Scientist: The target is a GTP-binding protein from Candidatus Lokiarchaeota archaeon.

Target sequence: MENIFTIFQRNRNYQVCGVRITIDATFKLLIIGETQVGKTELLRRFIGHNFDETVQRLMGVNLSIRHITYDEKRILLQIWDLAGSSQFEFLLPTYARGCSGAILMYDITNENSILKLKEFYQLFENAVKNISPFPIVVVVGSKLDLEEKREVSQNRAIEVFSTSRIFDFLECSSKTGMNVDKIFNILLKGITERLNI

Starting minibinder: NSILEFEVSFPANVEPPVPVVLGDIVVFADVDRKDGTITLTIIDKSDNEKTQTYTFPLSDDSEHRIPVNDDRTVVLSKDEDGRLVLEIRRN

Predicted complex (target, then binder):
Amino acid sequence: MENIFTIFQRNRNYQVCGVRITIDATFKLLIIGETQVGKTELLRRFIGHNFDETVQRLMGVNLSIRHITYDEKRILLQIWDLAGSSQFEFLLPTYARGCSGAILMYDITNENSILKLKEFYQLFENAVKNISPFPIVVVVGSKLDLEEKREVSQNRAIEVFSTSRIFDFLECSSKTGMNVDKIFNILLKGITERLNI
Amino acid sequence: NSILEFEVSFPANVEPPVPVVLGDIVVFADVDRKDGTITLTIIDKSDNEKTQTYTFPLSDDSEHRIPVNDDRTVVLSKDEDGRLVLEIRRN
């Protein structure tokens, strides 16, 4: 079942006579990366709807919510996209607490994007270093559909994060949908195993 | 006589599945496991974002009915399995 929290507001002509949801767990995820690496496009493809503007204004971040079923568990995913690079360092300590996982996203066609991502990772790691369990962190190279313009190899990505606590590395294309679902399946598997649920 | 418009149930030991947004009503919840309490923050967008805050013990099995406005009530309760149940009902 998708994100039911805004169905009435989004589909006013749709009649729903009482909506009931059962949640077994809530997983808080951060998505981290420069603007233009494709974070919003990834979230739109995975979630399939827009953010609630009142919640966005009150929280100061883009929050995406999706209700999913994984391994027969009904899970609410909360995905927090911290706005703008200038606000990242300021907001990160507040929003990193209690997170279950993170998506660290760079653009495979732009070397500078992975170098900036390493800087963001260092801030993130410092914010969560004493939290147990440590979040499931996946490094994702976006824009795989633009292979001919590649500047960052997979080996380069592993090297950049060689001293970091990374659960897995992969590449995706939000444009074609390639590996988008795989990112979230890896996160869900890692989080459920680490939390023993 | 009230009409259920939305309900979510969740285990008391899991982060509440909030914010819940139904039309002009936004509900946040915070569980404080040290104090054994849940705090609801209810925002009515139709009334200039009027905000109401209520705190209840997690050990309390009573149904807590919270009038938000003339049209809506938020209800916090527990089901037979001990799960927390958050409802938004039309009066």

Colleague: All structures here are computed models, and the binding outcomes are predicted from them rather than measured.

Scientist: What does R89Y, in the binder's strand 8, do?

Colleague: It scores far below the starting design, which remains the running best. R89 has no lasting contact with the target, yet the tyrosine variant cannot be placed reliably. The contacts don't explain this.

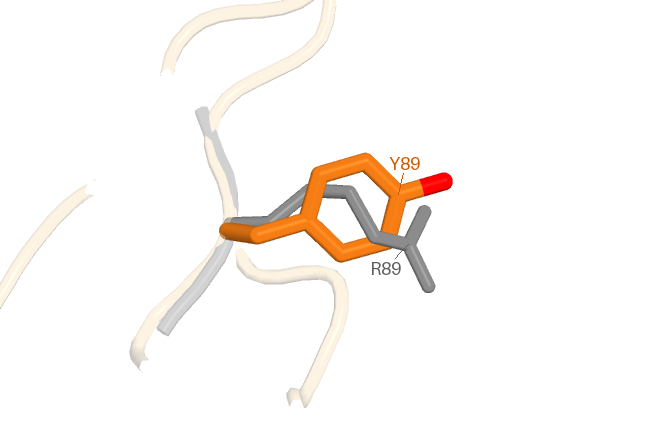
R89Y on the earlier pose, with the old side chain gray and the new one orange; target residues, blue in close-ups, are too distant to appear. Each close-up shows one of several predicted models, with close polar atoms joined by dashes; only those that persist from model to model count as bonds in the text.

Scientist: How about V8A+E49R+R83I?

Colleague: The calculation strongly disfavors it. Binder V8 rests against target I21, and binder E49 forms a salt bridge with target R57. Binder R83 pairs with target D24 and hydrogen-bonds to the backbone of target I23, though it lies near the like-charged target R74. The candidate trims a hydrophobic side chain and removes both charge pairings, and its pose is uncertain. No single mutation can be blamed.

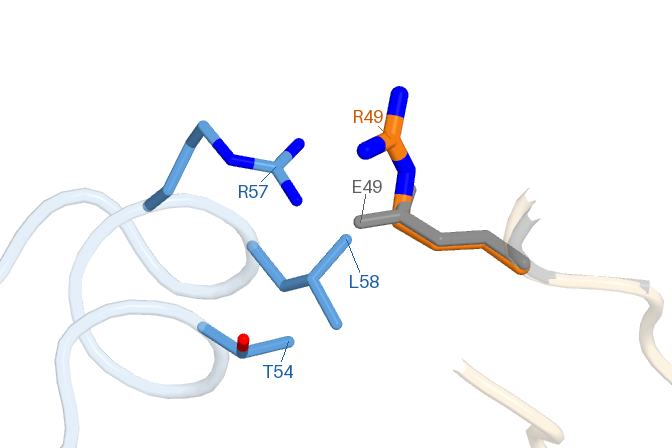
E49R on the earlier pose, with target T54, R57 and L58.

Scientist: And E5F+E7A+P19D?

Colleague: That is a much poorer predicted binder. In the binder's strand 1, E5 and E7 pair backbone to backbone with the target strand carrying V19 and I21, and E7 leans on target R20. Binder P19, in strand 2, sits against target V55, L63 and I65. Aspartate could be costly on that greasy patch, but with several mutations and no dependable pose, that is only an inference.

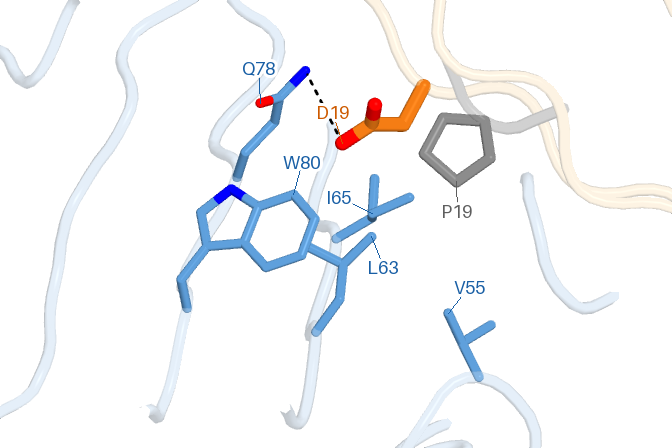
P19D with target V55, L63, I65, Q78 and W80.

Scientist: What happens with F10V, in strand 1?

Colleague: It brings a large predicted loss. Binder F10 only grazes target I23, and with valine the complex has no clear arrangement. The ring may support the binder's own fold, since so light a contact hardly accounts for the result.

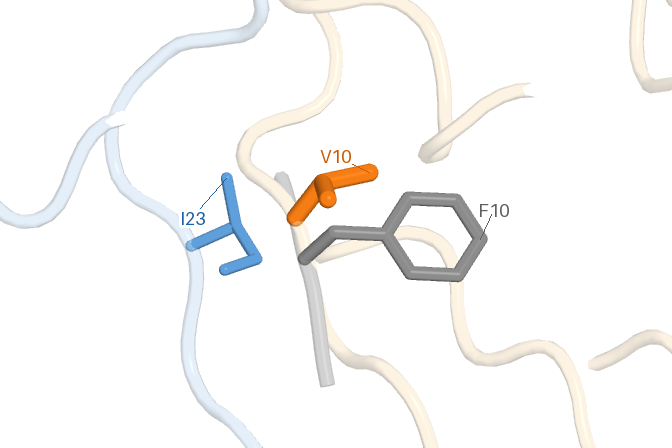
F10V beside target I23.

Scientist: What about P17Q, in the loop before strand 2?

Colleague: It is predicted to bind much more tightly and becomes the running best. Binder P17 lies against target I23, whereas Q17 makes a backbone hydrogen bond to target Q78 in a shifted pose. Binder V8 moves from target I21 to I23, and binder P16 settles against target T26 and G98, while binder E15 gives up its hold on T26. Replacing proline frees a backbone NH and loosens the loop, which may permit this new fit.

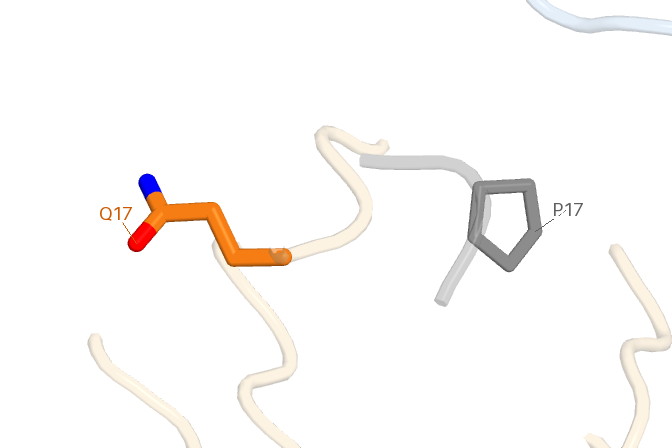
P17Q, with the old binder laid onto the new pose and no target residue near enough to draw.

Scientist: Building on that, how does Q17H+F28H+K45G fare?

Colleague: It scores far below the running best. Binder H17 keeps the bond to target Q78 and adds contact with target W80. In strand 3, binder F28 covers target L58, L63 and W80, while the more polar histidine meets only M59 and W80. Binder K45 hydrogen-bonds to target Q56 and lies along L58, whereas glycine scarcely reaches the target. The pose shifts, and binder V26 leaves L58 too. Uncovering that leucine plausibly hurts, though the mutations aren't separated.

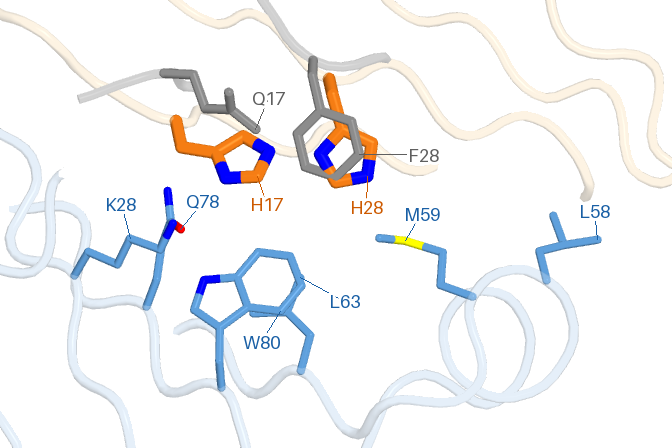
Q17H and F28H with target K28, L58, M59, L63, Q78 and W80.

Scientist: What does the calculation make of L4Y?

Colleague: It is heavily disfavored. Binder L4, early in strand 1, rests against target R20, and the tyrosine variant finds no convincing placement. A larger, rigid ring may fit poorly where the paired strands begin.

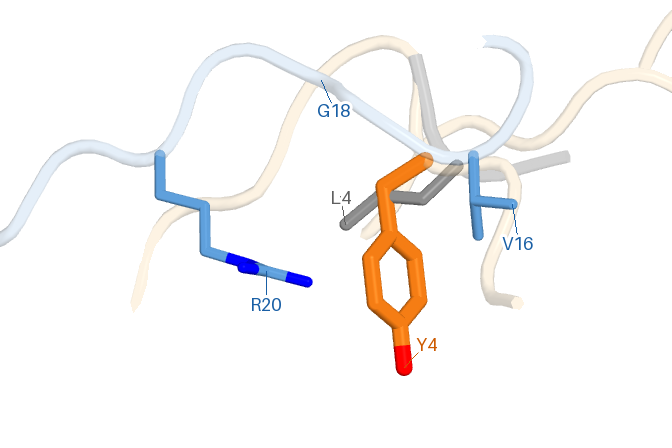
L4Y on the earlier pose, with target V16, G18 and R20.

Scientist: And P11I, just past strand 1?

Colleague: This candidate is predicted to bind far more weakly. Binder P11 sits against target D24, and with isoleucine the binding geometry becomes uncertain. Proline may hold the turn in shape, which a branched hydrophobic residue would do less well.

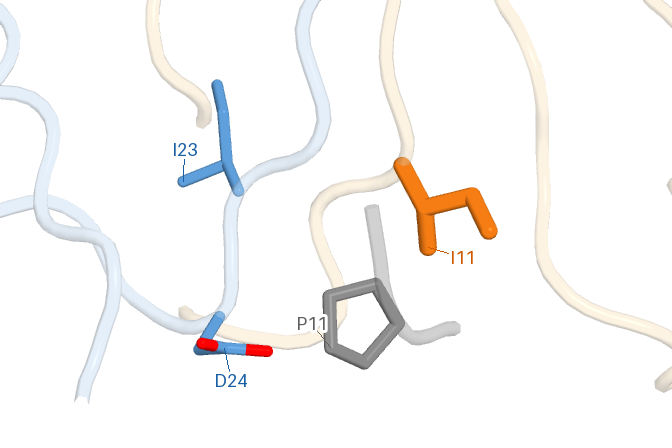
P11I on the earlier pose, with target I23 and D24.

Scientist: How does V14Y+V21S+K45D compare?

Colleague: It is a large predicted loss, with no trustworthy pose. Binder V14, in a loop, only brushes target A25 and T26. Binder V21 in strand 2 contacts target Q56 and I65, and binder K45 engages target Q56 and L58. Serine offers less hydrophobic surface, and aspartate lacks lysine's reach and charge. Either could matter, as could the added tyrosine.

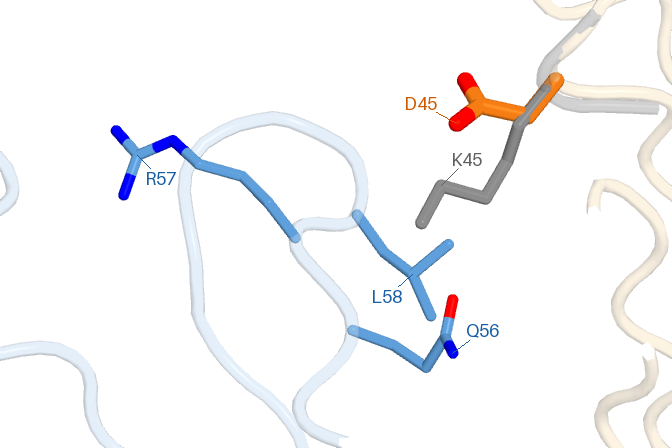
K45D on the earlier pose, with target Q56, R57 and L58.

Scientist: What is the outcome for F6L+E15K+R89Y?

Colleague: The calculation favors it, so all three mutations join P17Q in the running best. Binder L6 lies against target V19 and I21 just as phenylalanine does. Binder K15, like the glutamate, only skims target T26, and Y89 has no lasting target contact. Elsewhere, binder I43 gains contact with target L58, while binder L4 loses contact with target R20.

Scientist: Can any one mutation take the credit?

Colleague: No, none is isolated in this background. R89Y alone is strongly disfavored in the starting design, so its effect may depend on the surrounding sequence, or the other mutations may outweigh it.

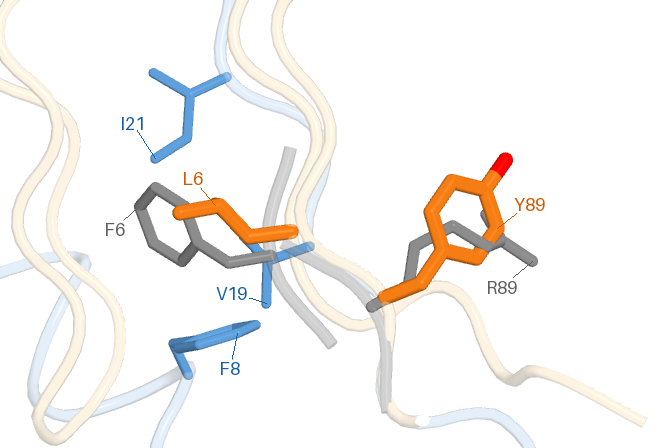
F6L and R89Y, with target F8, V19 and I21.

Scientist: From there, what does R83I do on its own?

Colleague: It makes a far poorer predicted binder. From strand 8, binder R83 hydrogen-bonds to the backbone of target I23. Isoleucine's side chain cannot donate that bond, and the model no longer settles on a pose. Both candidates carrying R83I fare badly, suggesting that a long polar side chain is useful here.

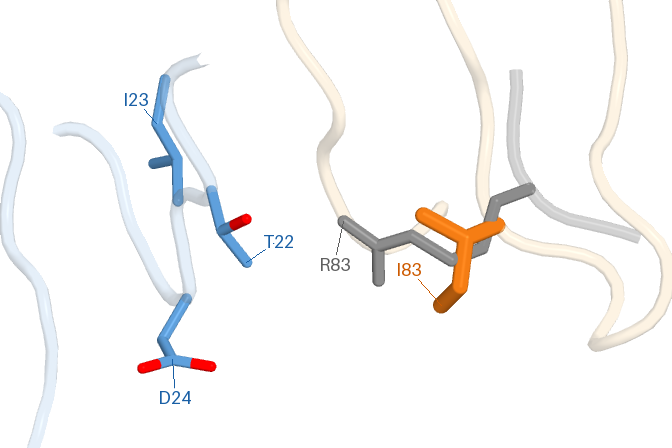
R83I with target T22, I23 and D24.

Scientist: How about E5P+L22A+G23N?

Colleague: That scores far below the running best and cannot be positioned with confidence. Binder E5 touches target F8 and pairs with the backbone of target V19. Binder L22 has no persistent target contact, and binder G23 just grazes target Q56. Proline lacks the NH used in strand pairing, making it a reasonable suspect, although losing glycine could also strain the binder's loop.

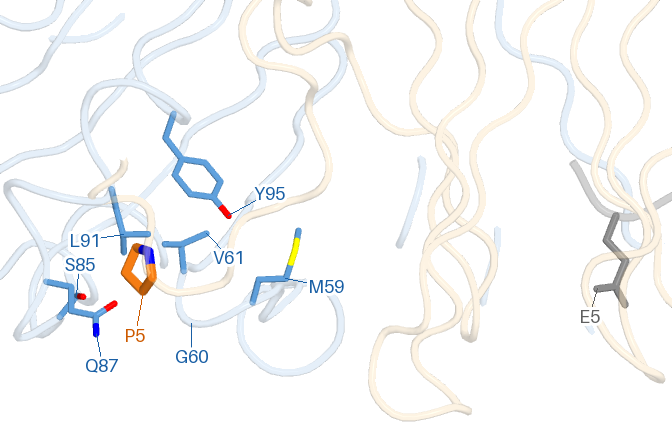
E5P on the earlier pose, with target M59, G60, V61, S85, Q87, L91 and Y95.

Scientist: What about L6W?

Colleague: The predicted loss is large. Binder L6 fits against target V19 and I21, while tryptophan leaves the pose unresolved. Both leucine and phenylalanine are accommodated here, so the site seems to accept hydrophobic side chains only up to a certain size.

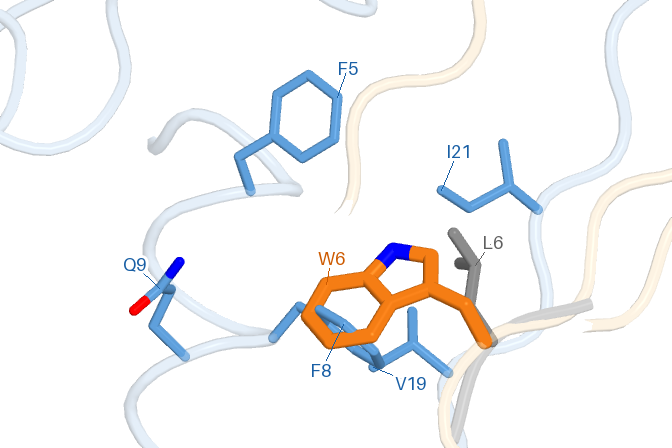
L6W on the earlier pose, with target F5, F8, Q9, V19 and I21.

Scientist: And S9W+P16R+L22F?

Colleague: It is strongly disfavored, and no reliable complex emerges. Binder S9 continues the backbone pairing with target I21 and I23, binder P16 nestles against target T26 and G98, and binder L22 makes no regular contact. Tryptophan might crowd the paired strands, or arginine might unsettle the loop, but their effects can't be told apart.

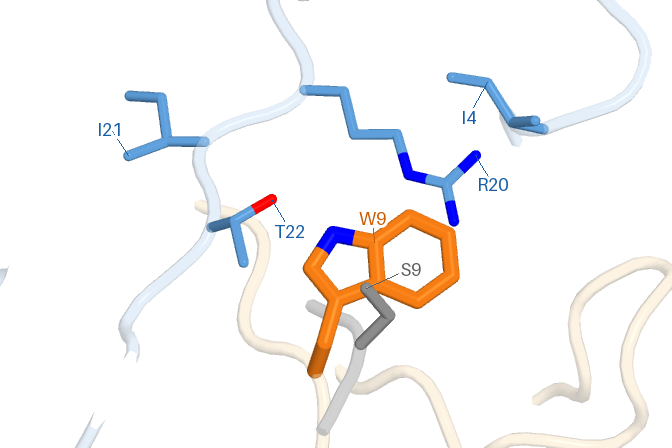
S9W with target I4, R20, I21 and T22.

Scientist: How does I3K+L6W+L22F come out?

Colleague: It is predicted to bind much more weakly, again without a clear pose. Binder I3 only brushes target Q15, and binder L22 has no stable contact to lose. L6W, at the contact with target V19 and I21, is very unfavorable by itself and could suffice here. That leaves us knowing little about the other mutations.

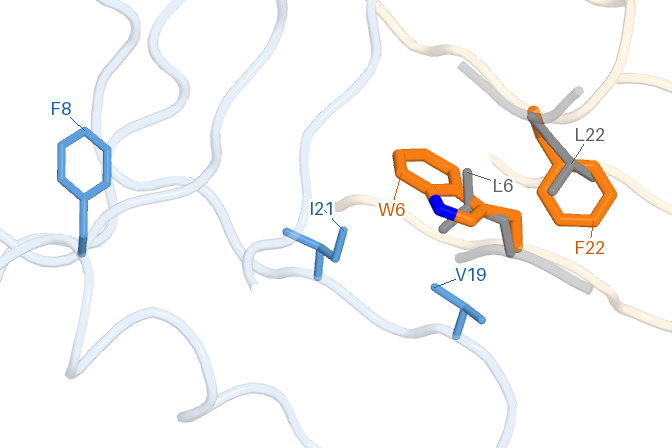
L6W and L22F, with target F8, V19 and I21.

Scientist: What do you see for K15G+F28T+E49R?

Colleague: A much poorer predicted binder. Binder position 15 skims target T26 either way. Binder T28 loses the contacts that phenylalanine makes with target L58, L63 and W80. Binder E49 hydrogen-bonds to the backbone of target M59, whereas R49 bonds to the backbone of target R57 and lies against that residue. Binder V14 and Q17 gain hydrogen bonds, but binder V21 leaves target I65 and binder K45 leaves target L58. The new polar contacts may not make up for the lost hydrophobic ones.

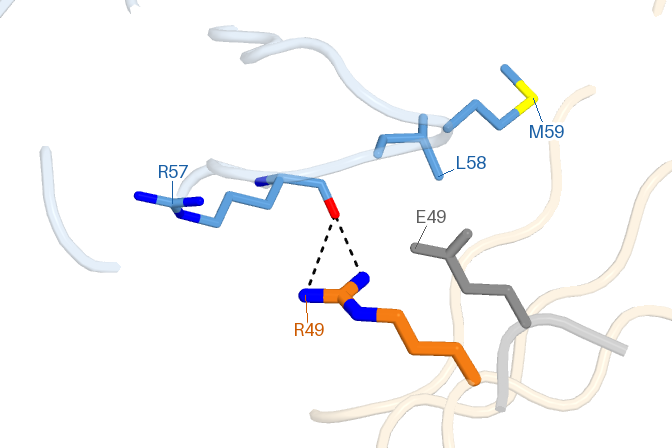
E49R with target R57, L58 and M59.

Scientist: And E7T+P19F+L22E?

Colleague: It scores far below the running best. Binder T7 keeps the strand pairing and still touches target R20, but loses glutamate's salt bridge to it. Binder P19 contacts target I65, L76 and Q78, and phenylalanine trades L76 for L63. Binder position 22 still makes no lasting contact. The pose shifts, bringing new contacts with target K28 and R97, while binder F28 loses target L63 and binder K45 loses target L58. The missing charge pair and the bulky ring could both contribute.

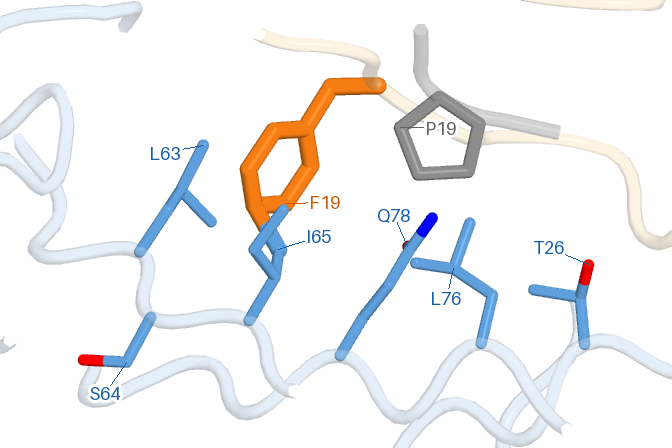
P19F with target T26, L63, S64, I65, L76 and Q78.

Scientist: Which design comes out best overall?

Colleague: The one carrying F6L+E15K+P17Q+R89Y. It is predicted to bind far more tightly than the start, and its interface is modelled with confidence.

Final sequence: NSILELEVSFPANVKPQVPVVLGDIVVFADVDRKDGTITLTIIDKSDNEKTQTYTFPLSDDSEHRIPVNDDRTVVLSKDEDGRLVLEIYRN

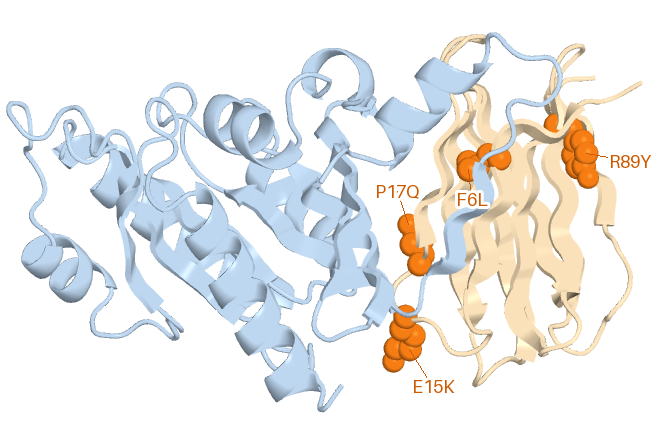
The final complex, with the target pale blue, the binder pale orange and side chains that differ from the start as orange spheres.

Scientist: So what does this target want from a binder?

Colleague: The predictions favor a binder strand, positions 4 to 9, paired backbone to backbone with target G18 through I23. Along it, they favor leucine at 4, a moderate hydrophobic side chain at 6 and glutamate at 7 facing target R20. Binder R83 adds a hydrogen bond to the backbone of target I23. In the following loop, they favor proline at 11 and 16, but glutamine over proline at 17, where the backbone bonds to target Q78.

They also favor hydrophobic cover for target L58, L63, I65, L76 and W80, supplied by binder P19, V21, V26, F28 and I43. Binder K45 and E49 border that patch with hydrogen bonds to target Q56 and M59.

Scientist: And what should a design avoid?

Colleague: Single mutations argue against tyrosine at binder position 4, tryptophan at 6, valine at 10 and isoleucine at 11 or 83. More tentatively, because the evidence comes from combined mutations, the predictions favor keeping proline out of the pairing strand, leaving position 19 compact and uncharged, and avoiding small or polar replacements for binder V21 and F28.